# Designing a minibinder against a SigE family sigma factor

The target is a SigE family RNA polymerase sigma factor from Parenemella sanctibonifatiensis.

Target sequence: MARDEEAYLAFVDTSASRLRRMAYLMCGDWQIAEDHTQEALIRMFVKWNRVEESGRLAYARRVLTRIIIDESRKARHKRERTGDLEDRPANREAVAAVADNVDLQRALASLPARQRACVVLRFVDDLSVADTASAMNTSQGTVKSQTAKALEHLRSVLSPSLLPAVGASA

Starting binder sequence: MKKFKEVIKEIFEENDDYEDIKFQLKLLRFKAKLKGNEELVKKIEEMLEILDETYKKGGSIEEVFEKFKELL

Folding the sequences together gives this model.
Amino acid sequence: MARDEEAYLAFVDTSASRLRRMAYLMCGDWQIAEDHTQEALIRMFVKWNRVEESGRLAYARRVLTRIIIDESRKARHKRERTGDLEDRPANREAVAAVADNVDLQRALASLPARQRACVVLRFVDDLSVADTASAMNTSQGTVKSQTAKALEHLRSVLSPSLLPAVGASA
Amino acid sequence: MKKFKEVIKEIFEENDDYEDIKFQLKLLRFKAKLKGNEELVKKIEEMLEILDETYKKGGSIEEVFEKFKELL
């Protein structure tokens, strides 16, 4: 067996960026996404020898997804108690390491946390309905229904200019 | 509204890593799915396949972009 520390650092080296991007789309804030990713990776380290190598990315993704959903619930309760909408728009500029994704990120932020997780896992991470349900600790039926609701909402708020023109236009 | 070719060019100008370019193409595909543009979705999926194949063979980002020009 390879040394745990060396194998873990290699896993972090290959996986952290992907997990962070996923977290950013789910939570809308790069600093928060980094914090959650670091927590998920620490939990992966604790469980390193109990998770087979082929399942480690899936496990880390599951932990990260659960952290983000739980934190959104806590933030909602705090906001309801204090009346604050939210006070963490530090990455509203969309520390978008990527071109022209501000509109998509704002649209995603308008979704309930579980719906946002569904669409990110399904369509950015390319997880199946079954794998998404596993990551979210829910049923496949719930994933299907939440995804449909999320897509409907996103379509209603995204502007026509979001997509580039392809071929001749009218 | 930007042309698709312009968007792809910007992605390659702003990113020099396979994972970043792949991420940007996946976001663009998601946007296309939201608008119901099946033609664009299919084109981006072909691009993702080319990216993956070129990466596996050790090809360069410039090689990927040249292949993308044939799709644009």
């Amino acid at each position: 067996m390879a040394r745990d520390e060396e194998a873990y650092l290699a896993f972090v080296d290959t996986s952290a960026s992907r997990l962070r991007r996923m977290a950013y789309l789910m939570c809308g804030d790069w600093q928060i996404a980094e914090d959650h990713t670091q927590e998920a990776l620490i939990r992966m380290f604790v469980k390193w020898n109990r998770v087979e190598e082929s399942g480690r990315l899936a496990y880390a993704r599951r932990v990260l997804t659960r952290i983000i959903i739980d934190e959104s619930r806590k933030a909602r309760h705090k906001r309801e108690r204090t009346g604050d909408l939210e006070d963490r728009p530090a990455n509203r500029e969309a520390v978008a390491a990527v071109a022209d994704n501000v509109d998509l990120q704002r649209a995603l932020a308008s979704l309930p946390a579980r719906q946002r997780a569904c669409v990110v896992l399904r369509f950015v991470d390319d997880l199946s309905v079954a794998d998404t349900a596993s990551a979210m600790n829910t049923s496949q039926g719930t994933v299907k229904s939440q995804t449909a609701k999320a897509l409907e909402h996103l379509r209603s708020v995204l502007s026509p200019s979001l997509l580039p023109a392809v071929g001749a236009s009218a | 509204m930007k042309k698709f070719k312009e968007v792809i060019k910007e992605i390659f100008e702003e990113n020099d890593d396979y994972e970043d370019i792949k991420f940007q193409l996946k976001l663009l595909r998601f946007k296309a799915k939201l608008k119901g543009n099946e033609e664009l979705v299919k084109k981006i999926e072909e691009m993702l396949e080319i990216l993956d194949e070129t990466y596996k063979k050790g090809g360069s980002i410039e090689e990927v972009f040249e292949k993308f020009k044939e799709l644009l």

All structures and effects described here are computed predictions that no experiment has checked.

## The binder's second helix and its flanks

Round 1, p.Glu19Leu + p.Leu28Ile + p.Leu34Lys, is predicted to impair binding severely. In the starting binder, Glu19 forms a salt bridge with target Arg18, Leu28 only grazes the target, and Leu34 rests against target Leu154, Arg155 and Leu158. Putting a charge among those leucines is plausibly costly, but the variant cannot be placed reliably, so its contacts are unknown. The starting binder remains the parent sequence, the best design so far and the basis for the next changes.

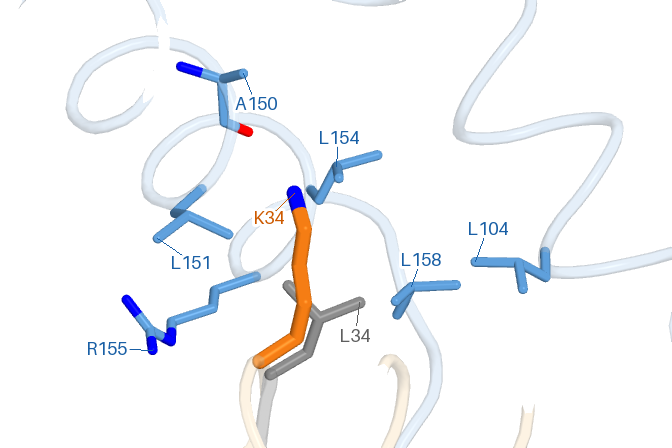
Binder p.Leu34Lys overlaid on the parent pose near target Leu154, Arg155 and Leu158, with the old side chain gray, the new one orange and target residues blue. Only one of the repeated predictions is pictured each time, with dashes for its possible hydrogen bonds; the discussion ignores those that don't recur across predictions.

In round 2, p.Gln24Glu + p.Arg29Glu is predicted to be strongly deleterious. Binder Gln24 gives up its hydrogen bond to target Asn101, while Arg29 loses both a salt bridge to target Asp126 and a hydrogen bond to the Phe123 backbone. Neither glutamate finds a lasting partner. At position 29, the reversed charge is probably repelled by the aspartate.

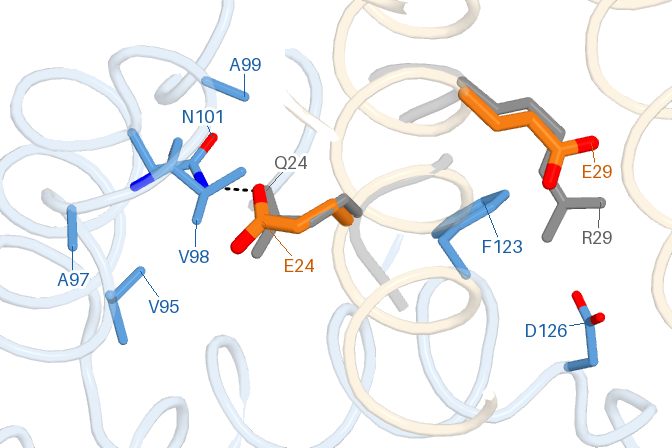
Binder p.Gln24Glu + p.Arg29Glu with target Asn101, Phe123 and Asp126.

Round 3 tries p.Lys2Ala + p.Leu27Phe + p.Lys35Glu, and predicted binding is reduced. Binder Phe27 keeps the leucine's contacts with target Leu25, Asn101 and Leu104 but misses Val124. Ala2 loses the salt bridge to target Asp100, Glu35 loses the hold on target Leu158, and the binder's N-terminal residues release target Pro164 and Ala165. Any of these losses could contribute.

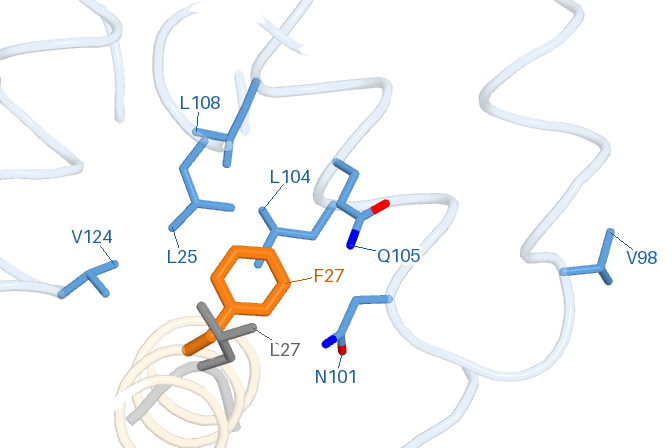
Binder p.Leu27Phe among target Leu25, Asn101, Leu104 and Val124.

Round 4, p.Leu27Ala + p.Arg29Gln, is predicted to destabilize the complex greatly. Alanine scarcely reaches target Asn101 and Leu104, likely leaving the leucine's space unfilled. Glutamine, shorter than arginine and uncharged, keeps neither link to target Phe123 and Asp126. Hydrophobic and polar contacts disappear together, so their costs cannot be separated.

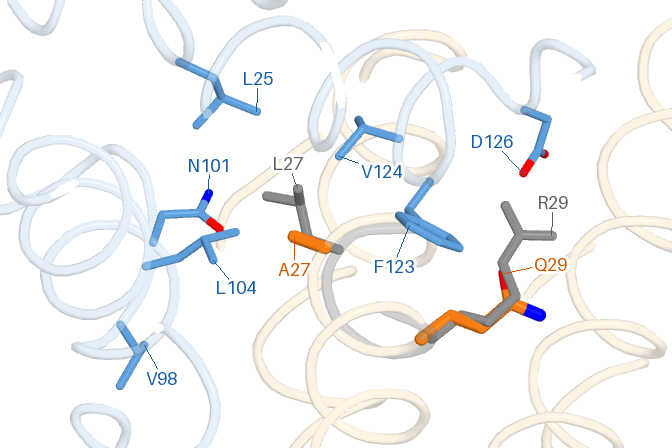
Binder p.Leu27Ala + p.Arg29Gln with target Asn101, Leu104, Phe123 and Asp126.

For round 5, p.Glu19Asp + p.Lys33Trp + p.Asn37Gly is predicted to be damaging. Binder Trp33 lies against target Phe123 and Leu151, but this position's backbone hydrogen bond to target Arg155 is gone. The shorter Asp19 no longer pairs with target Arg18, and Gly37 drops a faint contact with target Leu163. The added aromatic surface apparently fails to compensate, and the parent sequence is still the starting one.

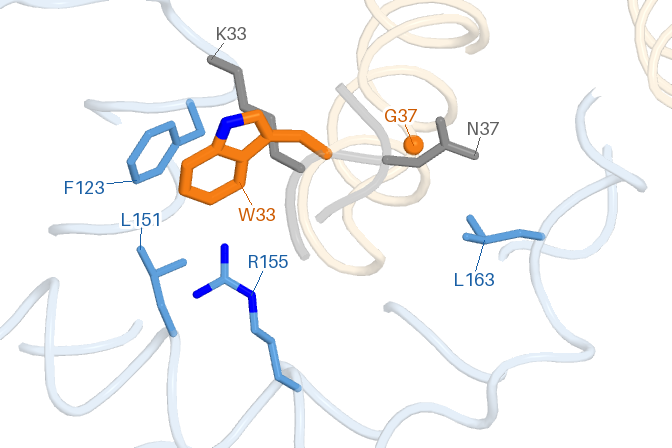
Binder p.Lys33Trp + p.Asn37Gly near target Phe123, Leu151, Arg155 and Leu163.

## Around the target's Ala96 to Leu104 stretch

Round 6, p.Glu14Val + p.Phe30Leu + p.Glu46Lys, is predicted to improve binding. Binder Leu30 retains target Leu104 and Phe123 but gives up the phenylalanine's contacts with Val119, Leu151 and Leu154. Val14 meets target Ala96, whereas the glutamate only skimmed Ala99. Position 46 stays out of the interface.

The binder also shifts, losing contacts with target Pro164 and Ala165. Its first helix now sets Val7 against target Asp100, and Glu10 and Ile11 against target Val98. The smaller residue at 30 and the nonpolar one at 14 may allow this seating, though neither is tested alone. All three changes enter the parent sequence.

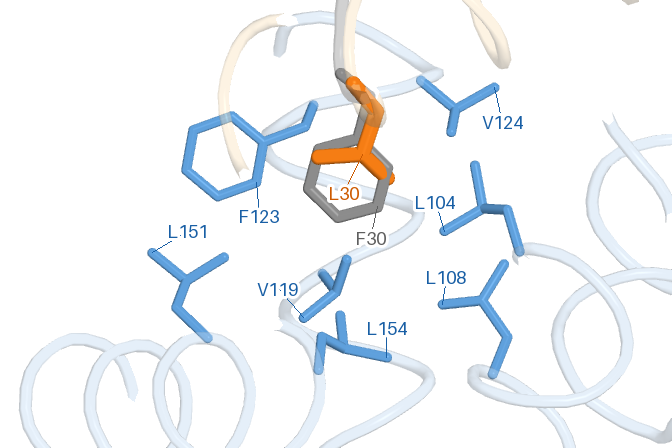
Binder p.Phe30Leu among target Leu104, Val119, Phe123, Leu151 and Leu154.

With p.Glu10Val + p.Gln24Phe + p.Leu28Phe in round 7, predicted binding is sharply reduced. In the parent sequence, Glu10 hydrogen-bonds to the backbone of target Ala99, Gln24 hydrogen-bonds to target Asn101, and Leu28 leans on that same asparagine. Val10 has no lasting contact, while Phe24 and Phe28 touch target Ala97 and Asp100 instead. Nonpolar side chains seem a poor substitute along a stretch that offers hydrogen-bonding partners.

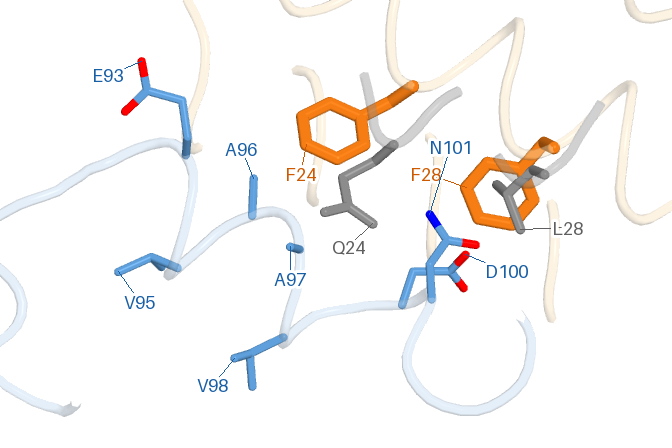
Binder p.Gln24Phe + p.Leu28Phe beside target Ala97, Val98, Asp100 and Asn101.

Round 8, p.Asn15Gln + p.Glu19Lys + p.Gln24Met, is predicted to be highly damaging. Methionine resembles glutamine in size but lacks its amide, and the hydrogen bonds to target Asn101 vanish. The binder moves, taking Glu10 and Ile11 off target Val98. Positions 15 and 19 make marginal contacts at most, before or after, so position 24 is the likeliest cause, although Lys19 also brings positive charge near target Arg21.

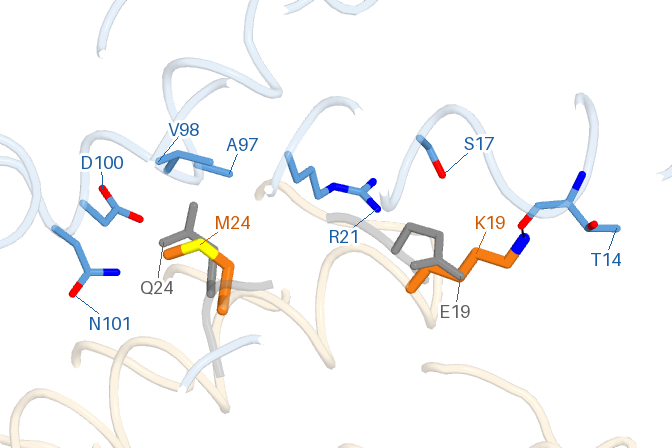
Binder p.Glu19Lys + p.Gln24Met with target Ser17, Arg21, Val98 and Asn101.

## The middle and ends of the second helix

In round 9, p.Leu30Phe + p.Lys31Tyr + p.Leu34Tyr is predicted to impair binding heavily. Tyrosine cannot reproduce the salt bridges from binder Lys31 to target Asp100 and Asp103. It may also fit poorly where Leu34 nestles among target Leu151, Leu154, Arg155 and Leu158. Three neighboring rings could crowd this face, but no dependable arrangement of the complex emerges to check that idea.

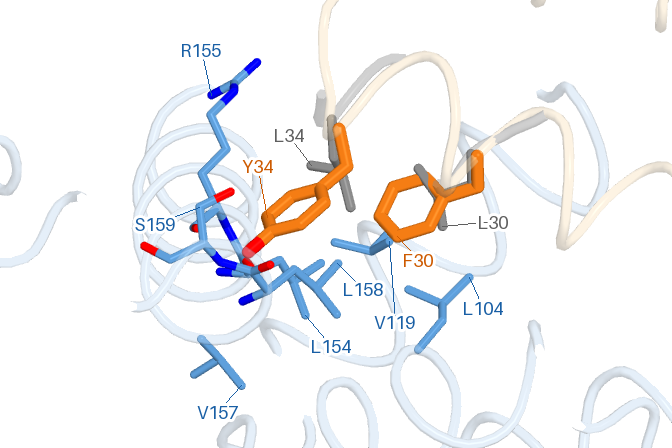
Binder p.Leu30Phe + p.Leu34Tyr superimposed on the parent pose, with target Leu104, Val119, Leu154 and Leu158.

Round 10, p.Glu19Met + p.Gln24Glu + p.Leu30Met, is predicted to be deleterious. Unlike in round 2, binder Glu24 keeps the hydrogen bonds to target Asn101, and Met30 adds target Val119 to the leucine's contacts. Met19 loses only glancing contacts, and Val14 leaves target Ala96. These differences do not explain the result well.

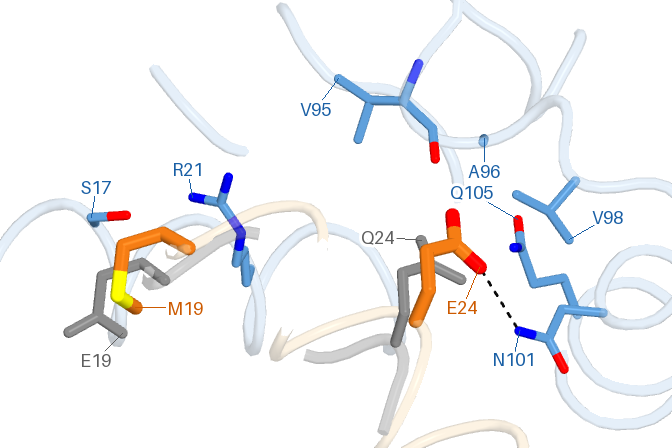
Binder p.Glu19Met + p.Gln24Glu near target Ser17, Arg21, Val98 and Asn101.

Round 11 brings p.Glu19Asp + p.Lys35Glu, which is predicted to be neutral. Binder Asp19 stays loosely beside target Ser17 and Arg21. Where Lys35 only brushed target Leu158, Glu35 contacts Pro160 and hydrogen-bonds to the backbone of target Ser161 and Leu162. Meanwhile binder Val7, Gln24 and Leu28 lose packing along the target's Val98 to Asn101 segment, so gains and losses may cancel. Neither change is kept.

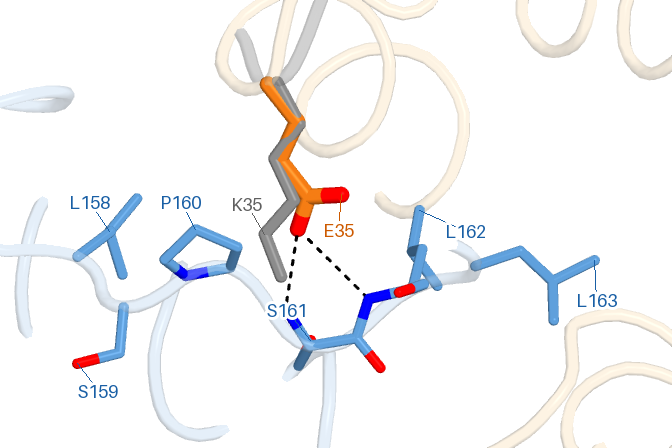
Binder p.Lys35Glu alongside target Leu158 through Leu163.

## The surface around target Arg21, Leu104 and Phe123

After p.Asn15His + p.Phe23Arg in round 12, predicted binding is essentially unchanged. Binder Arg23 covers target Arg21 and Leu25 as the ring did, despite bringing like charges together. Position 15, previously marginal, gains a hydrogen bond to target Asp100, and the first helix slides from target Val98 toward Ala99. A ring at position 23 thus looks dispensable, but the parent sequence stays as it is.

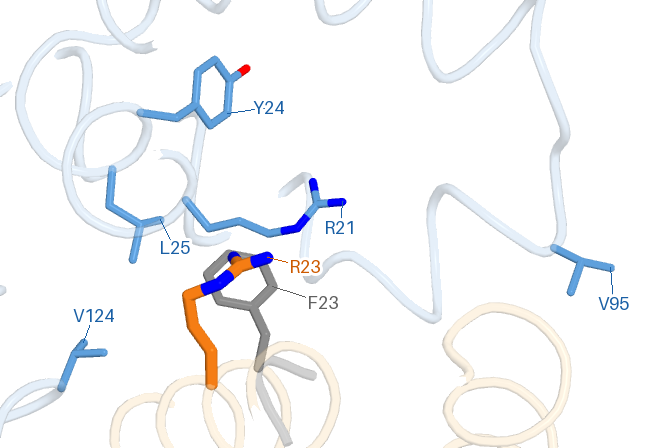
Binder p.Phe23Arg next to target Arg21, Tyr24 and Leu25.

Round 13, p.Val14Trp + p.Leu27Asn, is predicted to destabilize the complex severely. Binder Leu27 spans target Leu25, Asn101, Leu104 and Gln105, whereas the polar asparagine retains only Leu104. Trp14 loses the valine's contact with target Ala96, and the shifted binder also sheds contacts with target Val98 and Asn101. Together with round 4, this suggests that position 27 needs a substantial hydrophobic side chain.

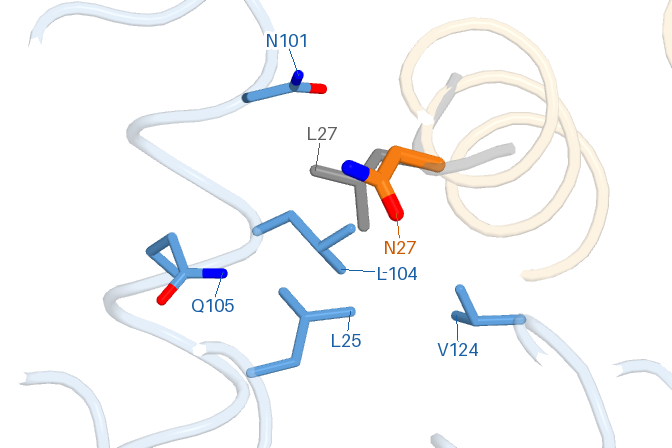
Binder p.Leu27Asn among target Leu25, Asn101, Leu104 and Gln105.

In round 14, p.Arg29Lys + p.Leu30Ala + p.Lys31Arg is predicted to be strongly deleterious. Binder Lys29 keeps the salt bridge to target Asp126 but not the hydrogen bond to the Phe123 backbone. Ala30 still touches target Phe123 but no longer reaches Leu104. Arg31 preserves the salt bridges to target Asp100 and Asp103, while its hydrogen bond moves from the Asp100 backbone to that of Ser159. Conserving charge is apparently insufficient when packing and hydrogen bonds change.

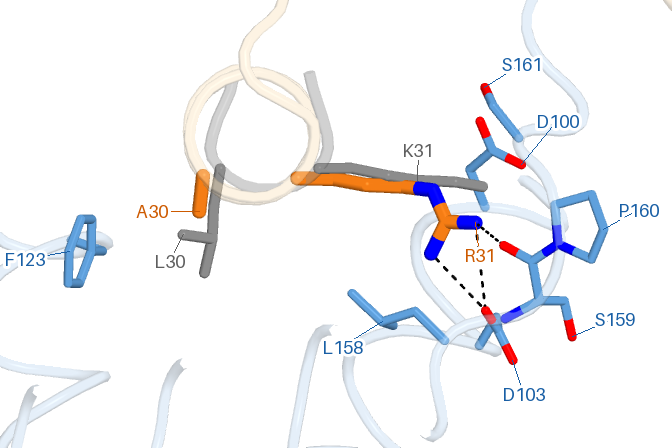
Binder p.Leu30Ala + p.Lys31Arg with target Asp100, Asp103, Phe123 and Ser159.

Round 15, p.Phe23Val + p.Glu45Gln, is predicted to be beneficial. Binder Val23 stays against target Arg21 while giving up Leu25, and binder Asp20 now also presses against Arg21. The smaller side chain may give this oppositely charged pair room to settle. Position 45 has no lasting target contact in either form, making valine the likelier contributor, though it is not isolated. Both changes are kept.

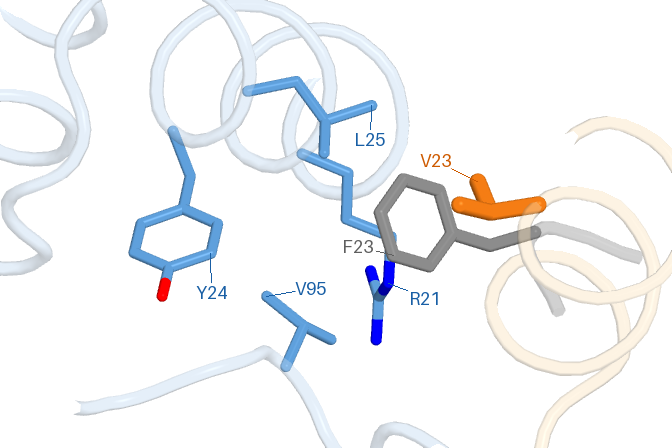
Binder p.Phe23Val next to target Arg21, Tyr24 and Leu25.

## The interface as a whole

The best design overall comes from round 15 and carries p.Glu14Val + p.Phe23Val + p.Phe30Leu + p.Glu45Gln + p.Glu46Lys. Its predicted binding is improved over the start, and its interface is modelled with confidence.

Final binder sequence: MKKFKEVIKEIFEVNDDYEDIKVQLKLLRLKAKLKGNEELVKKIQKMLEILDETYKKGGSIEEVFEKFKELL

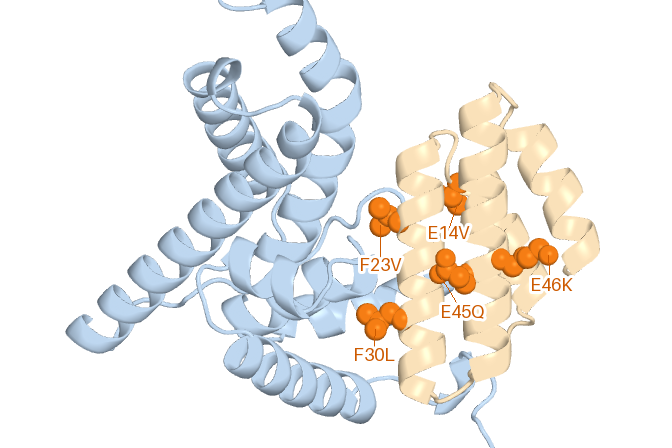
The final complex, with the target pale blue, the binder pale orange and side chains that differ from the start as orange spheres.

The predictions favor a second helix with leucines at 27, 30 and 34, covering target Leu104, Phe123, Leu151 and Leu154. Around them they favor specific polar partners: binder Gln24 for target Asn101, Arg29 for target Asp126 and the Phe123 backbone, and Lys31 for target Asp100 and Asp103. On the flanks, binder Val7, Glu10 and Ile11 hold the target's Val98 to Asp100 segment, while acidic Asp17 and Asp20 and a compact Val23 surround target Arg21.

The predictions argue against small or polar residues at binder position 27, alanine at 30, lysine at 34, nonpolar residues at 24, replacing Arg29, and clustering aromatic rings at 30, 31 and 34. Positions 19, 23 and 35 appear more flexible. Because every round combines changes, these preferences are inferences, but they point toward medium-sized aliphatic side chains bordered by well-matched hydrogen bonds and salt bridges.